Mutating a nanobody against a TfoX-like protein

The target was a TfoX-like protein from Actinomycetes: MKPKISLKARLAYDDVAKGLADAGVVQGSMFGMPCLKIEKKMLGGLYGDAMTFKLPPEPREEALALTGAEHFDPGMGRPMKEWVVIPLEHSESWPKYAELALEFVSK

The starting binder was this nanobody, numbered sequentially rather than by an antibody scheme: QLQLVESGGGLVQAGGSLRLSCTASGSARFMGWFRQGPGKEREFVAYITVRFGYTYYADSVKGRFTISRDNAKNTLYLQMNSLKSEDTAVYYCAARATIGGRLYRVWGKGTRVTVSS

Computed backbone of the complex, before any changes:
Amino acid sequence: MKPKISLKARLAYDDVAKGLADAGVVQGSMFGMPCLKIEKKMLGGLYGDAMTFKLPPEPREEALALTGAEHFDPGMGRPMKEWVVIPLEHSESWPKYAELALEFVSK
Amino acid sequence: QLQLVESGGGLVQAGGSLRLSCTASGSARFMGWFRQGPGKEREFVAYITVRFGYTYYADSVKGRFTISRDNAKNTLYLQMNSLKSEDTAVYYCAARATIGGRLYRVWGKGTRVTVSS
């Protein structure tokens, strides 16, 4: 069951992906969900009108304080501890969290 | 291709302060400091994202060390206050940079910090 993706969310996501491409981040798909990968490791994705990010503890706590942000739960009732979902209304922060996710995943 | 040159190490008394510098020969995406104490493995100290300036620190140095960067000089700093004997180590500047669509890691040669009582 894939969430519907608005044009605004897709464009904002594509801008994030463009800013990471020179580091070797590629766009892919995981079970029909757009995702960003570095050396086959997922760092984030587009989930409906929100982006997901794998974040270290301090940036994760900061992100979770944004209205509507929450731990990512891919539908198994087991929220993924290191993953945060940040809604489109905070898309101005997506590039920052994408950089933090890139560093976290590629270490 | 990217080179990192540290400076500012030395001998300092416990409770004292010291400022380390690291000049990069080119652009990096991430920069930080690691250290290796006698008989220990290299450990993370502090880190900064170059584009957005986000910083974070190892628990052992929070409140005592401050990482910063001067964009004009392409220089990373580590201000080290309230130094303890446990801070004695070789301090390494580290960076993650891109070449040819790849992100790779670069290390400096290190600068020695000795904290005496």
């Amino acid at each position: 069951m894939k969430p519907k993706i608005s044009l605004k969310a897709r464009l904002a996501y594509d801008d994030v992906a463009k800013g990471l491409a020179d580091a070797g981040v590629v766009q892919g798909s995981m079970f029909g969900m757009p995702c960003l990968k570095i050396e086959k490791k997922m760092l984030g994705g587009l989930y409906g009108d929100a982006m997901t990010f794998k974040l270290p503890p301090e940036p994760r706590e900061e992100a979770l304080a944004l209205t509507g942000a929450e731990h990512f739960d891919p539908g198994m009732g087991r929220p993924m501890k290191e993953w945060v979902v940040i809604p489109l209304e905070h898309s101005e922060s997506w590039p920052k969290y994408a950089e933090l996710a890139l560093e976290f995943v590629s270490k | 291709q990217l080179q990192l040159v540290e400076s500012g190490g030395g001998l300092v008394q416990a409770g004292g302060s010291l400022r380390l510098s690291c000049t990069a020969s080119g652009s990096a995406r991430f920069m930080g400091w690691f250290r290796q104490g006698p008989g220990k493995e290299r450990e993370f100290v502090a880190y900064i994202t170059v584009r957005f300036g986000y910083t974070y620190y190892a628990d052992s140095v929070k409140g005592r060390f401050t990482i910063s960067r001067d964009n004009a000089k392409n220089t990373l700093y580590l201000q080290m206050n309230s130094l303890k004997s446990e801070d004695t180590a070789v301090y390494y500047c580290a960076a993650r940079a891109t070449i040819g669509g790849r992100l790779y890691r670069v290390w400096g040669k290190g600068t020695r910090v000795t904290v005496s009582s």

All structures were computed, and every effect on binding was judged from the modelled interface rather than measured.

1. The first step was Arg29Tyr. The binder's Arg29 formed salt bridges with target Asp22 and Glu99, hydrogen-bonded to the backbone of target Gly19, and rested against target Ala23 and Leu102. The predicted affinity with Arg29Tyr trailed that of the starting design by a wide margin. The variant could not be placed on the target with confidence, probably because a neutral ring could not replace a positive charge held between acidic side chains.

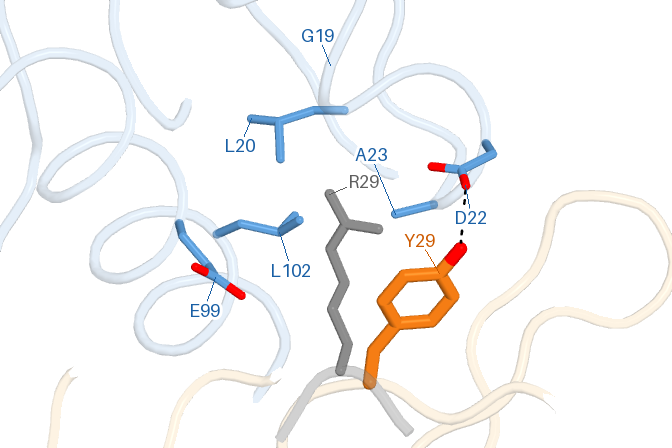
Arg29Tyr is shown with the old side chain in gray, the new one in orange, and target residues including Gly19, Asp22 and Glu99 in blue. These views use one predicted model apiece and draw its polar contacts as dashes; the text follows the consensus of the predictions, so the two can differ.

2. Arg29Asn put a small amide in place of the same arginine, which linked target Asp22 and Glu99. Modelled binding worsened sharply, and the starting design remained the current lead. No reliable complex emerged. Asparagine could donate hydrogen bonds, but it presumably lacked the reach and charge to join those acids.

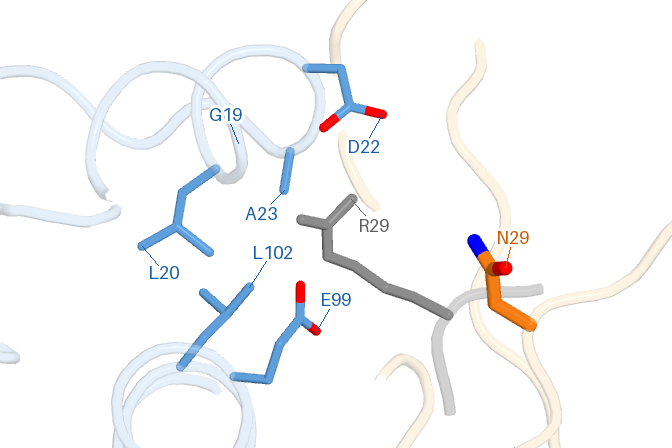
Arg29Asn is laid onto the earlier design's pose, beside target Gly19, Asp22 and Glu99.

3. Tyr47Lys changed a binder framework tyrosine that lay against target Glu103 and hydrogen-bonded to it. By the model's reckoning, the variant was a far stronger binder, and it became the current lead. Lys47 still lay along Glu103 and now formed a salt bridge with it, while binder Arg29 lost touch with target Ala23. The gain likely came from giving the carboxylate a charged partner in place of a neutral hydroxyl.

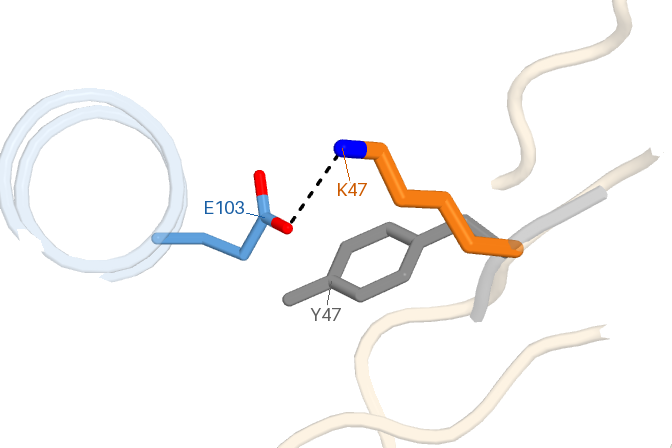
Tyr47Lys is shown with target Glu103.

4. Phe30Ile replaced the binder ring that sat against Glu99, Leu102 and Glu103 on a target helix. It yielded a binder predicted to grip the target far less firmly than the current lead. The model found no convincing way to dock it. Isoleucine preserved the hydrophobic character, so the loss suggested that the size and flat face of phenylalanine mattered.

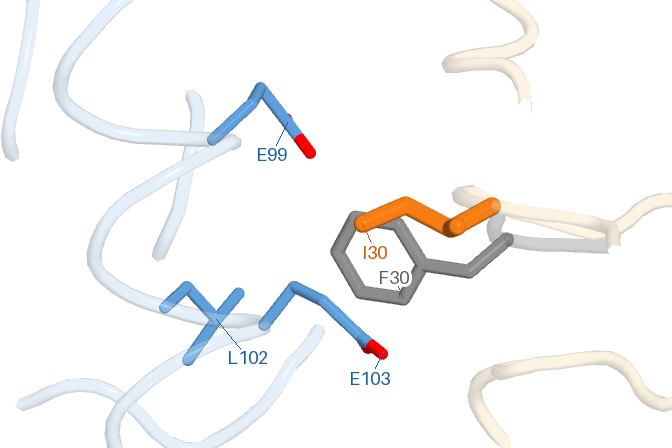
Phe30Ile is shown against target Glu99, Leu102 and Glu103.

5. Arg29Trp exchanged the binder arginine that engaged target Gly19, Asp22, Glu99 and Leu102 for a large aromatic residue. Its computed effect was to lower affinity greatly, and the binding geometry became uncertain. The indole offered surface and a hydrogen-bond donor, which apparently could not stand in for the salt bridges.

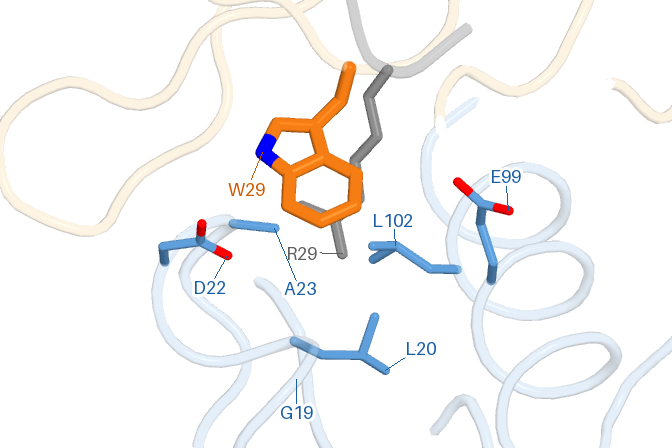
Arg29Trp is shown among target Gly19, Asp22, Glu99 and Leu102.

6. Phe52Tyr added a hydroxyl to the binder ring that leaned on target Pro95, Lys96 and Glu99. The model suggested that this enhanced recognition of the target, and Tyr47Lys+Phe52Tyr became the current lead. Tyr52 touched the same residues. Elsewhere, backbone hydrogen bonds appeared between binder Arg102 and target Asp22 and between binder Leu103 and target Ala23, while binder Leu103 left target Leu102. The benefit may have come from this resettling, since the hydroxyl had no evident partner.

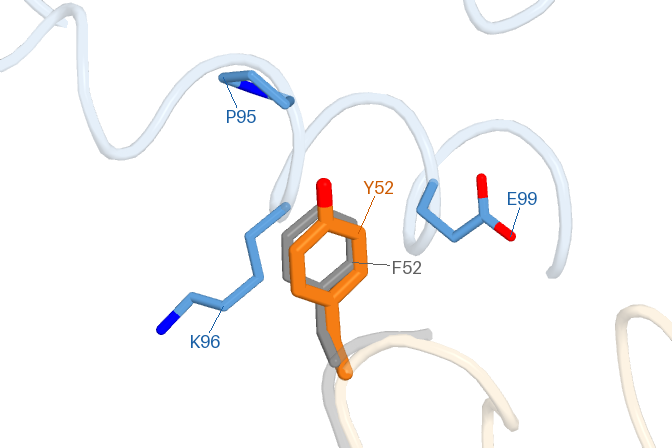
Phe52Tyr is shown beside target Pro95, Lys96 and Glu99.

7. Tyr54Phe removed the hydroxyl from a binder ring that contacted target Pro59 and Leu100. The affinity expected from the mutation fell far short of that of the current lead. Phe54 kept those neighbours and also reached target Lys96, so the contacts did not explain the loss. Because the side chains differed only in the hydroxyl, that group seemed to matter.

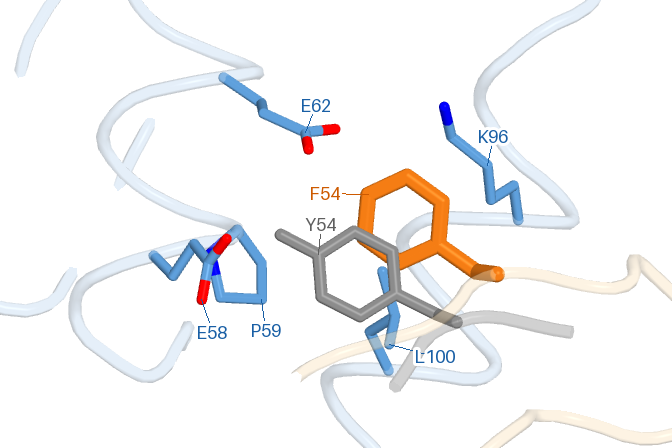
Tyr54Phe is shown with target Glu58, Pro59, Glu62, Lys96 and Leu100.

8. Arg96Leu altered a binder arginine that lay against target Glu103, formed a salt bridge with it, and hydrogen-bonded to the side chain and backbone of target Ser106. Predicted binding became much worse, with no dependable placement of the nanobody. The likely cause was that leucine's hydrocarbon side chain could supply none of these polar interactions.

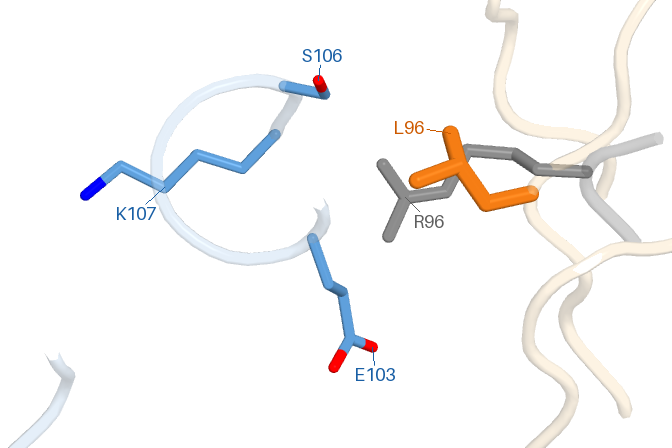
Arg96Leu is shown near target Glu103, Ser106 and Lys107.

9. Arg96Asn put a short polar residue where the same arginine met target Glu103 and Ser106. In the model's estimate, this variant was a far weaker binder than the current lead. Asn96 made no lasting contact with the target, and binder Thr98 lost its hydrogen bond to target Asp22. Polarity without length or charge appeared insufficient here.

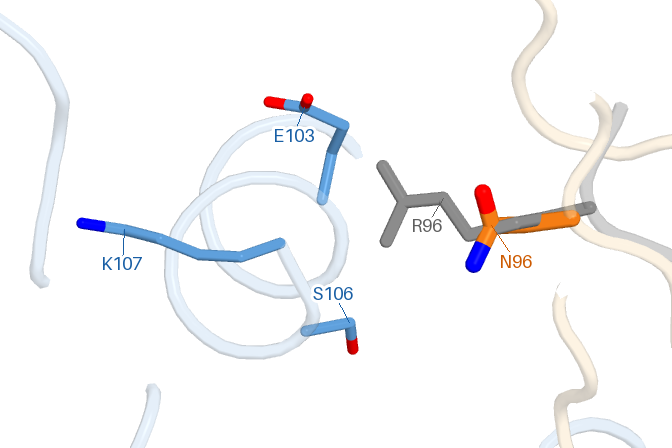
Arg96Asn is shown near target Glu103, Ser106 and Lys107.

10. Tyr52Glu swapped the binder ring resting on target Pro95, Lys96 and Glu99 for an acid. The resulting binder was expected to hold the target much less firmly than the current lead, and its modelled complex was unreliable. Although glutamate might in principle have paired with target Lys96, losing the ring and bringing a negative charge near target Glu99 probably cost more.

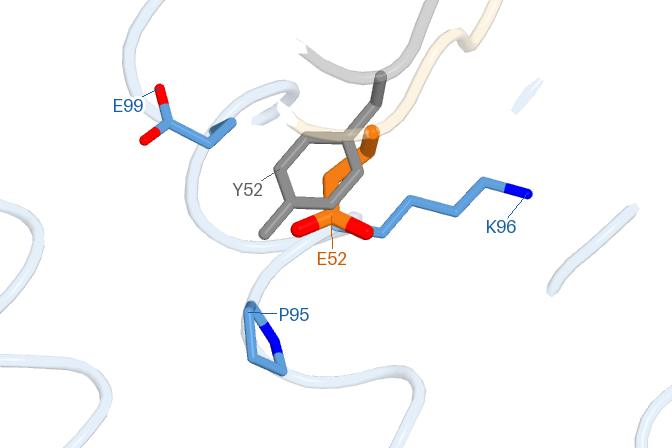
Tyr52Glu is shown beside target Pro95, Lys96 and Glu99.

11. Arg29Lys kept the positive charge of the binder residue that bonded to target Asp22, Glu99 and the Gly19 backbone. What it did, in the prediction, was cut affinity steeply, leaving no well-defined binding mode. Charge alone therefore seemed inadequate. Arginine's broad guanidinium group could face several acceptors at once, a span that lysine's compact amine probably could not cover.

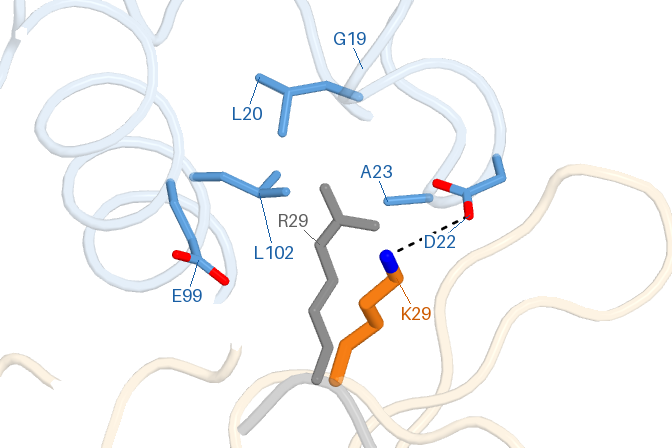
Arg29Lys is shown among target Gly19, Asp22 and Glu99.

12. Lys47His replaced the binder lysine that was paired with target Glu103. The model indicated that this severely hindered recognition of the target, and it could not settle on a complex. Histidine, mostly uncharged at neutral pH and shorter than either lysine or the original tyrosine, may have matched neither the salt bridge of one nor the hydrogen bond of the other.

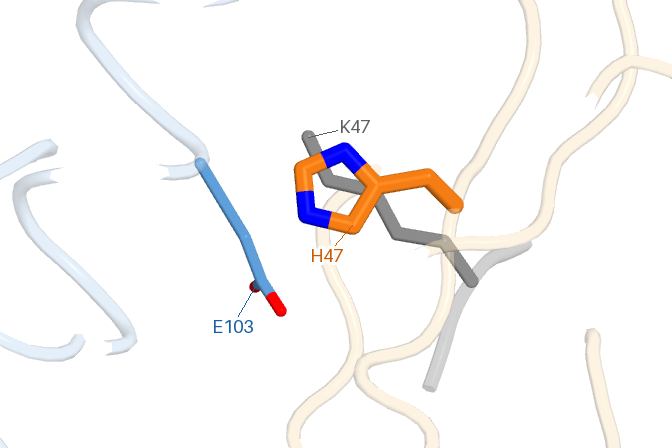
Lys47His is shown with target Glu103.

13. Arg29Tyr was tried again, now on Tyr47Lys+Phe52Tyr, where the binder arginine still bonded to target Gly19, Asp22 and Glu99. Its computed affinity lagged far behind that of the current lead. As in step 1, no trustworthy arrangement was found, suggesting that the mutations gained since then could not compensate for losing this arginine.

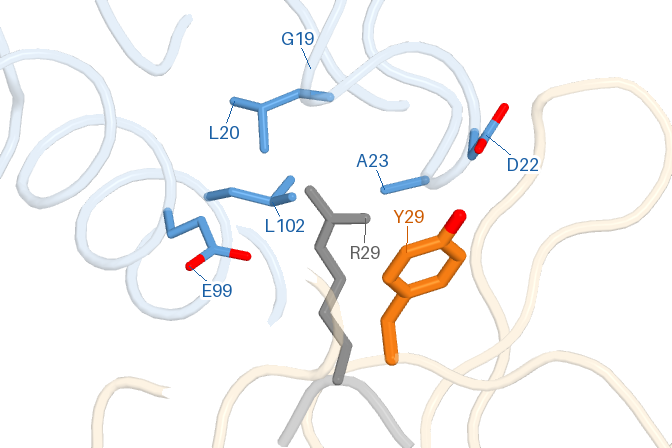
Arg29Tyr is shown among target Gly19, Asp22 and Glu99.

14. Thr49Val exchanged a hydroxyl for a methyl group on a binder residue that touched target Leu100. Predicted binding improved, making Tyr47Lys+Thr49Val+Phe52Tyr the current lead. Val49 contacted both Leu100 and Glu103 of the target. Binder Tyr54 gained packing and a hydrogen bond with target Lys96, while binder Arg96 reached target Lys107 and gave up its bond to the backbone of target Ser106. A nonpolar side chain of nearly the same size plausibly suited the leucine better, and the nearby adjustments may have helped.

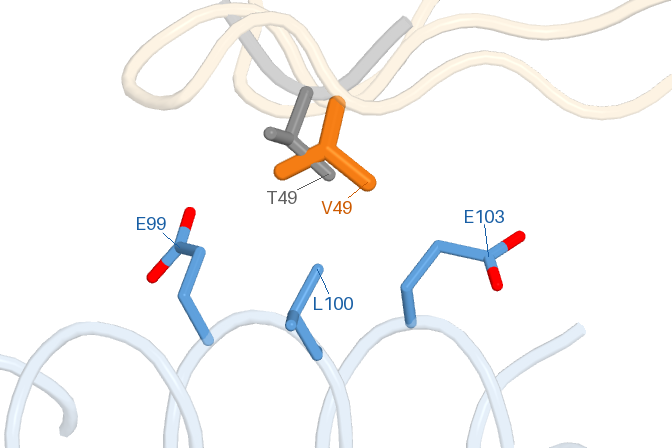
Thr49Val is shown against target Glu99, Leu100 and Glu103.

15. Arg29Asn was repeated on this background, in which the binder arginine bonded to target Gly19, Asp22 and Glu99 and again touched target Ala23 and Leu102. The model rated the variant a much weaker binder than the current lead and gave it no credible position on the target. The short, neutral amide presumably still could not span the acids.

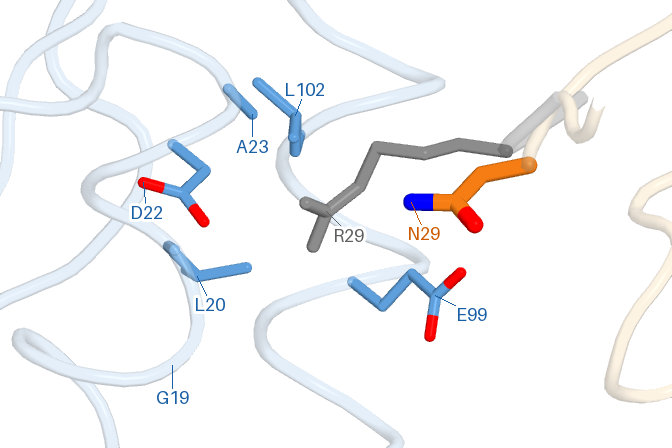
Arg29Asn is shown among target Gly19, Asp22, Ala23, Glu99 and Leu102.

16. Val49Ile added a carbon to the binder side chain lying against target Leu100 and Glu103. It produced a binder whose modelled grip was far looser than that of the current lead. Ile49 touched target Glu99 and Leu100 but no longer Glu103. Binder Tyr56 picked up target Glu58 and Leu100, and the backbone of binder Tyr57 bonded to that glutamate. Meanwhile, binder Tyr54 lost its hydrogen bond to target Lys96, and binder Arg29 and Arg96 lost packing against target Ala23 and Glu103, respectively. The extra bulk seemed to shift the interface, at a cost that the new contacts did not repay.

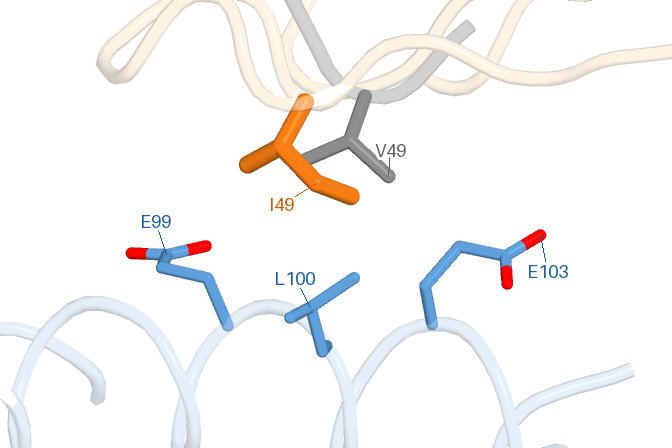
Val49Ile is shown against target Glu99, Leu100 and Glu103.

17. Phe30Trp enlarged the binder ring that covered target Glu99, Leu102 and Glu103. The predicted consequence was a large drop in affinity. Trp30 touched only Glu103. Binder Arg29 lost its bond to target Gly19, and binder Arg96 traded packing and a backbone hydrogen bond at target Glu103 for similar contacts at Ser106. Together with step 4, this suggested a site fitted to phenylalanine, where a larger ring disturbed the neighbouring arginines.

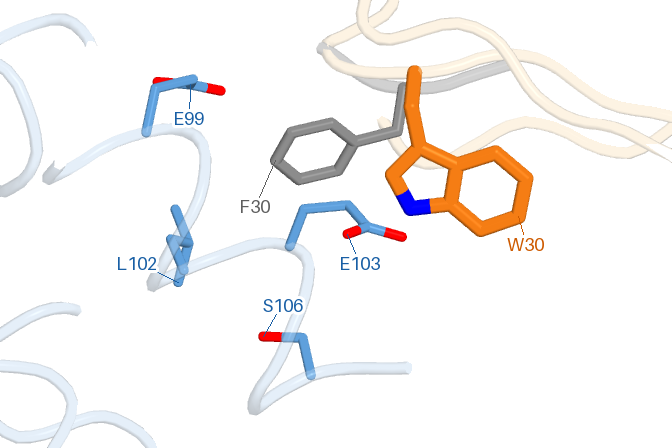
Phe30Trp is shown with target Glu99, Leu102, Glu103 and Ser106.

18. Arg96His changed the binder arginine that held target Glu103 through a salt bridge, packing and a bond to its backbone, while also bonding to target Ser106 and touching Lys107. The model suggested that this hindered recognition of the target, and the current lead was kept. His96 only grazed Ser106, although binder Leu103 regained contact with target Leu102. Histidine was probably too short and too weakly charged to maintain the arginine's network.

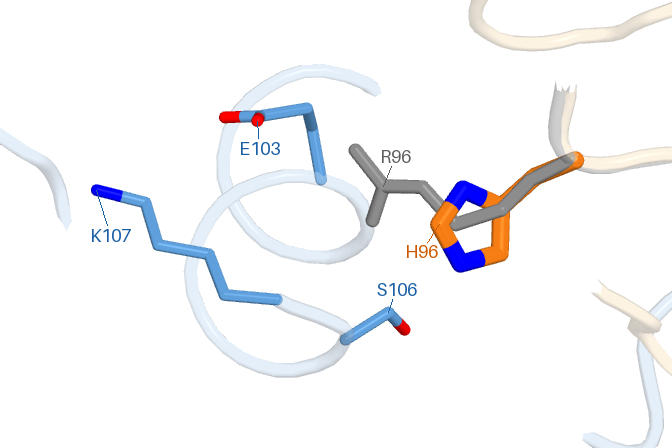
Arg96His is shown near target Glu103, Ser106 and Lys107.

The best design overall was Tyr47Lys+Thr49Val+Phe52Tyr, which had a confidently modelled interface and was predicted to bind far better than the starting nanobody: QLQLVESGGGLVQAGGSLRLSCTASGSARFMGWFRQGPGKEREFVAKIVVRYGYTYYADSVKGRFTISRDNAKNTLYLQMNSLKSEDTAVYYCAARATIGGRLYRVWGKGTRVTVSS

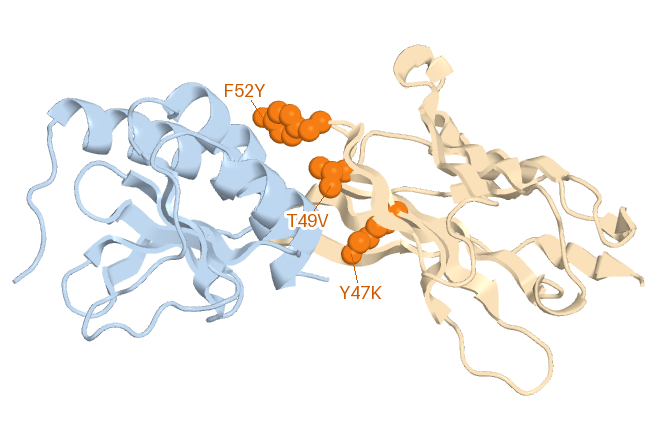
The final complex is shown with the target in pale blue, the binder in pale orange, and the side chains that differ from the start as orange spheres.

The predictions favored a binder that met the acidic residues on this target's helices with long, positively charged side chains. Binder position 29 called for arginine, which joined target Asp22, Glu99 and the Gly19 backbone, and even lysine did not substitute. Target Glu103 was best served by lysine at binder position 47, the source of the largest predicted gain, together with arginine at position 96, which also reached target Ser106 and Lys107.

Around these charges, the predictions favored closely fitted packing: binder Phe30 against target Glu99, Leu102 and Glu103, and the small, nonpolar binder Val49 against target Leu100 and Glu103. Tyrosine was preferred to phenylalanine at binder positions 52 and 54, and in the final complex Tyr54 hydrogen-bonded to target Glu62 and Lys96. Binder Thr98 and the backbone from Gly101 to Leu103 also bonded to the target stretch from Asp22 to Gly24, although no mutation tested them. The changes to avoid in the binder, according to the predictions, were neutral replacements at 29, 47 or 96, an acid at 52, removal of the hydroxyl at 54, a smaller or larger side chain at 30, and bulk beyond valine at 49.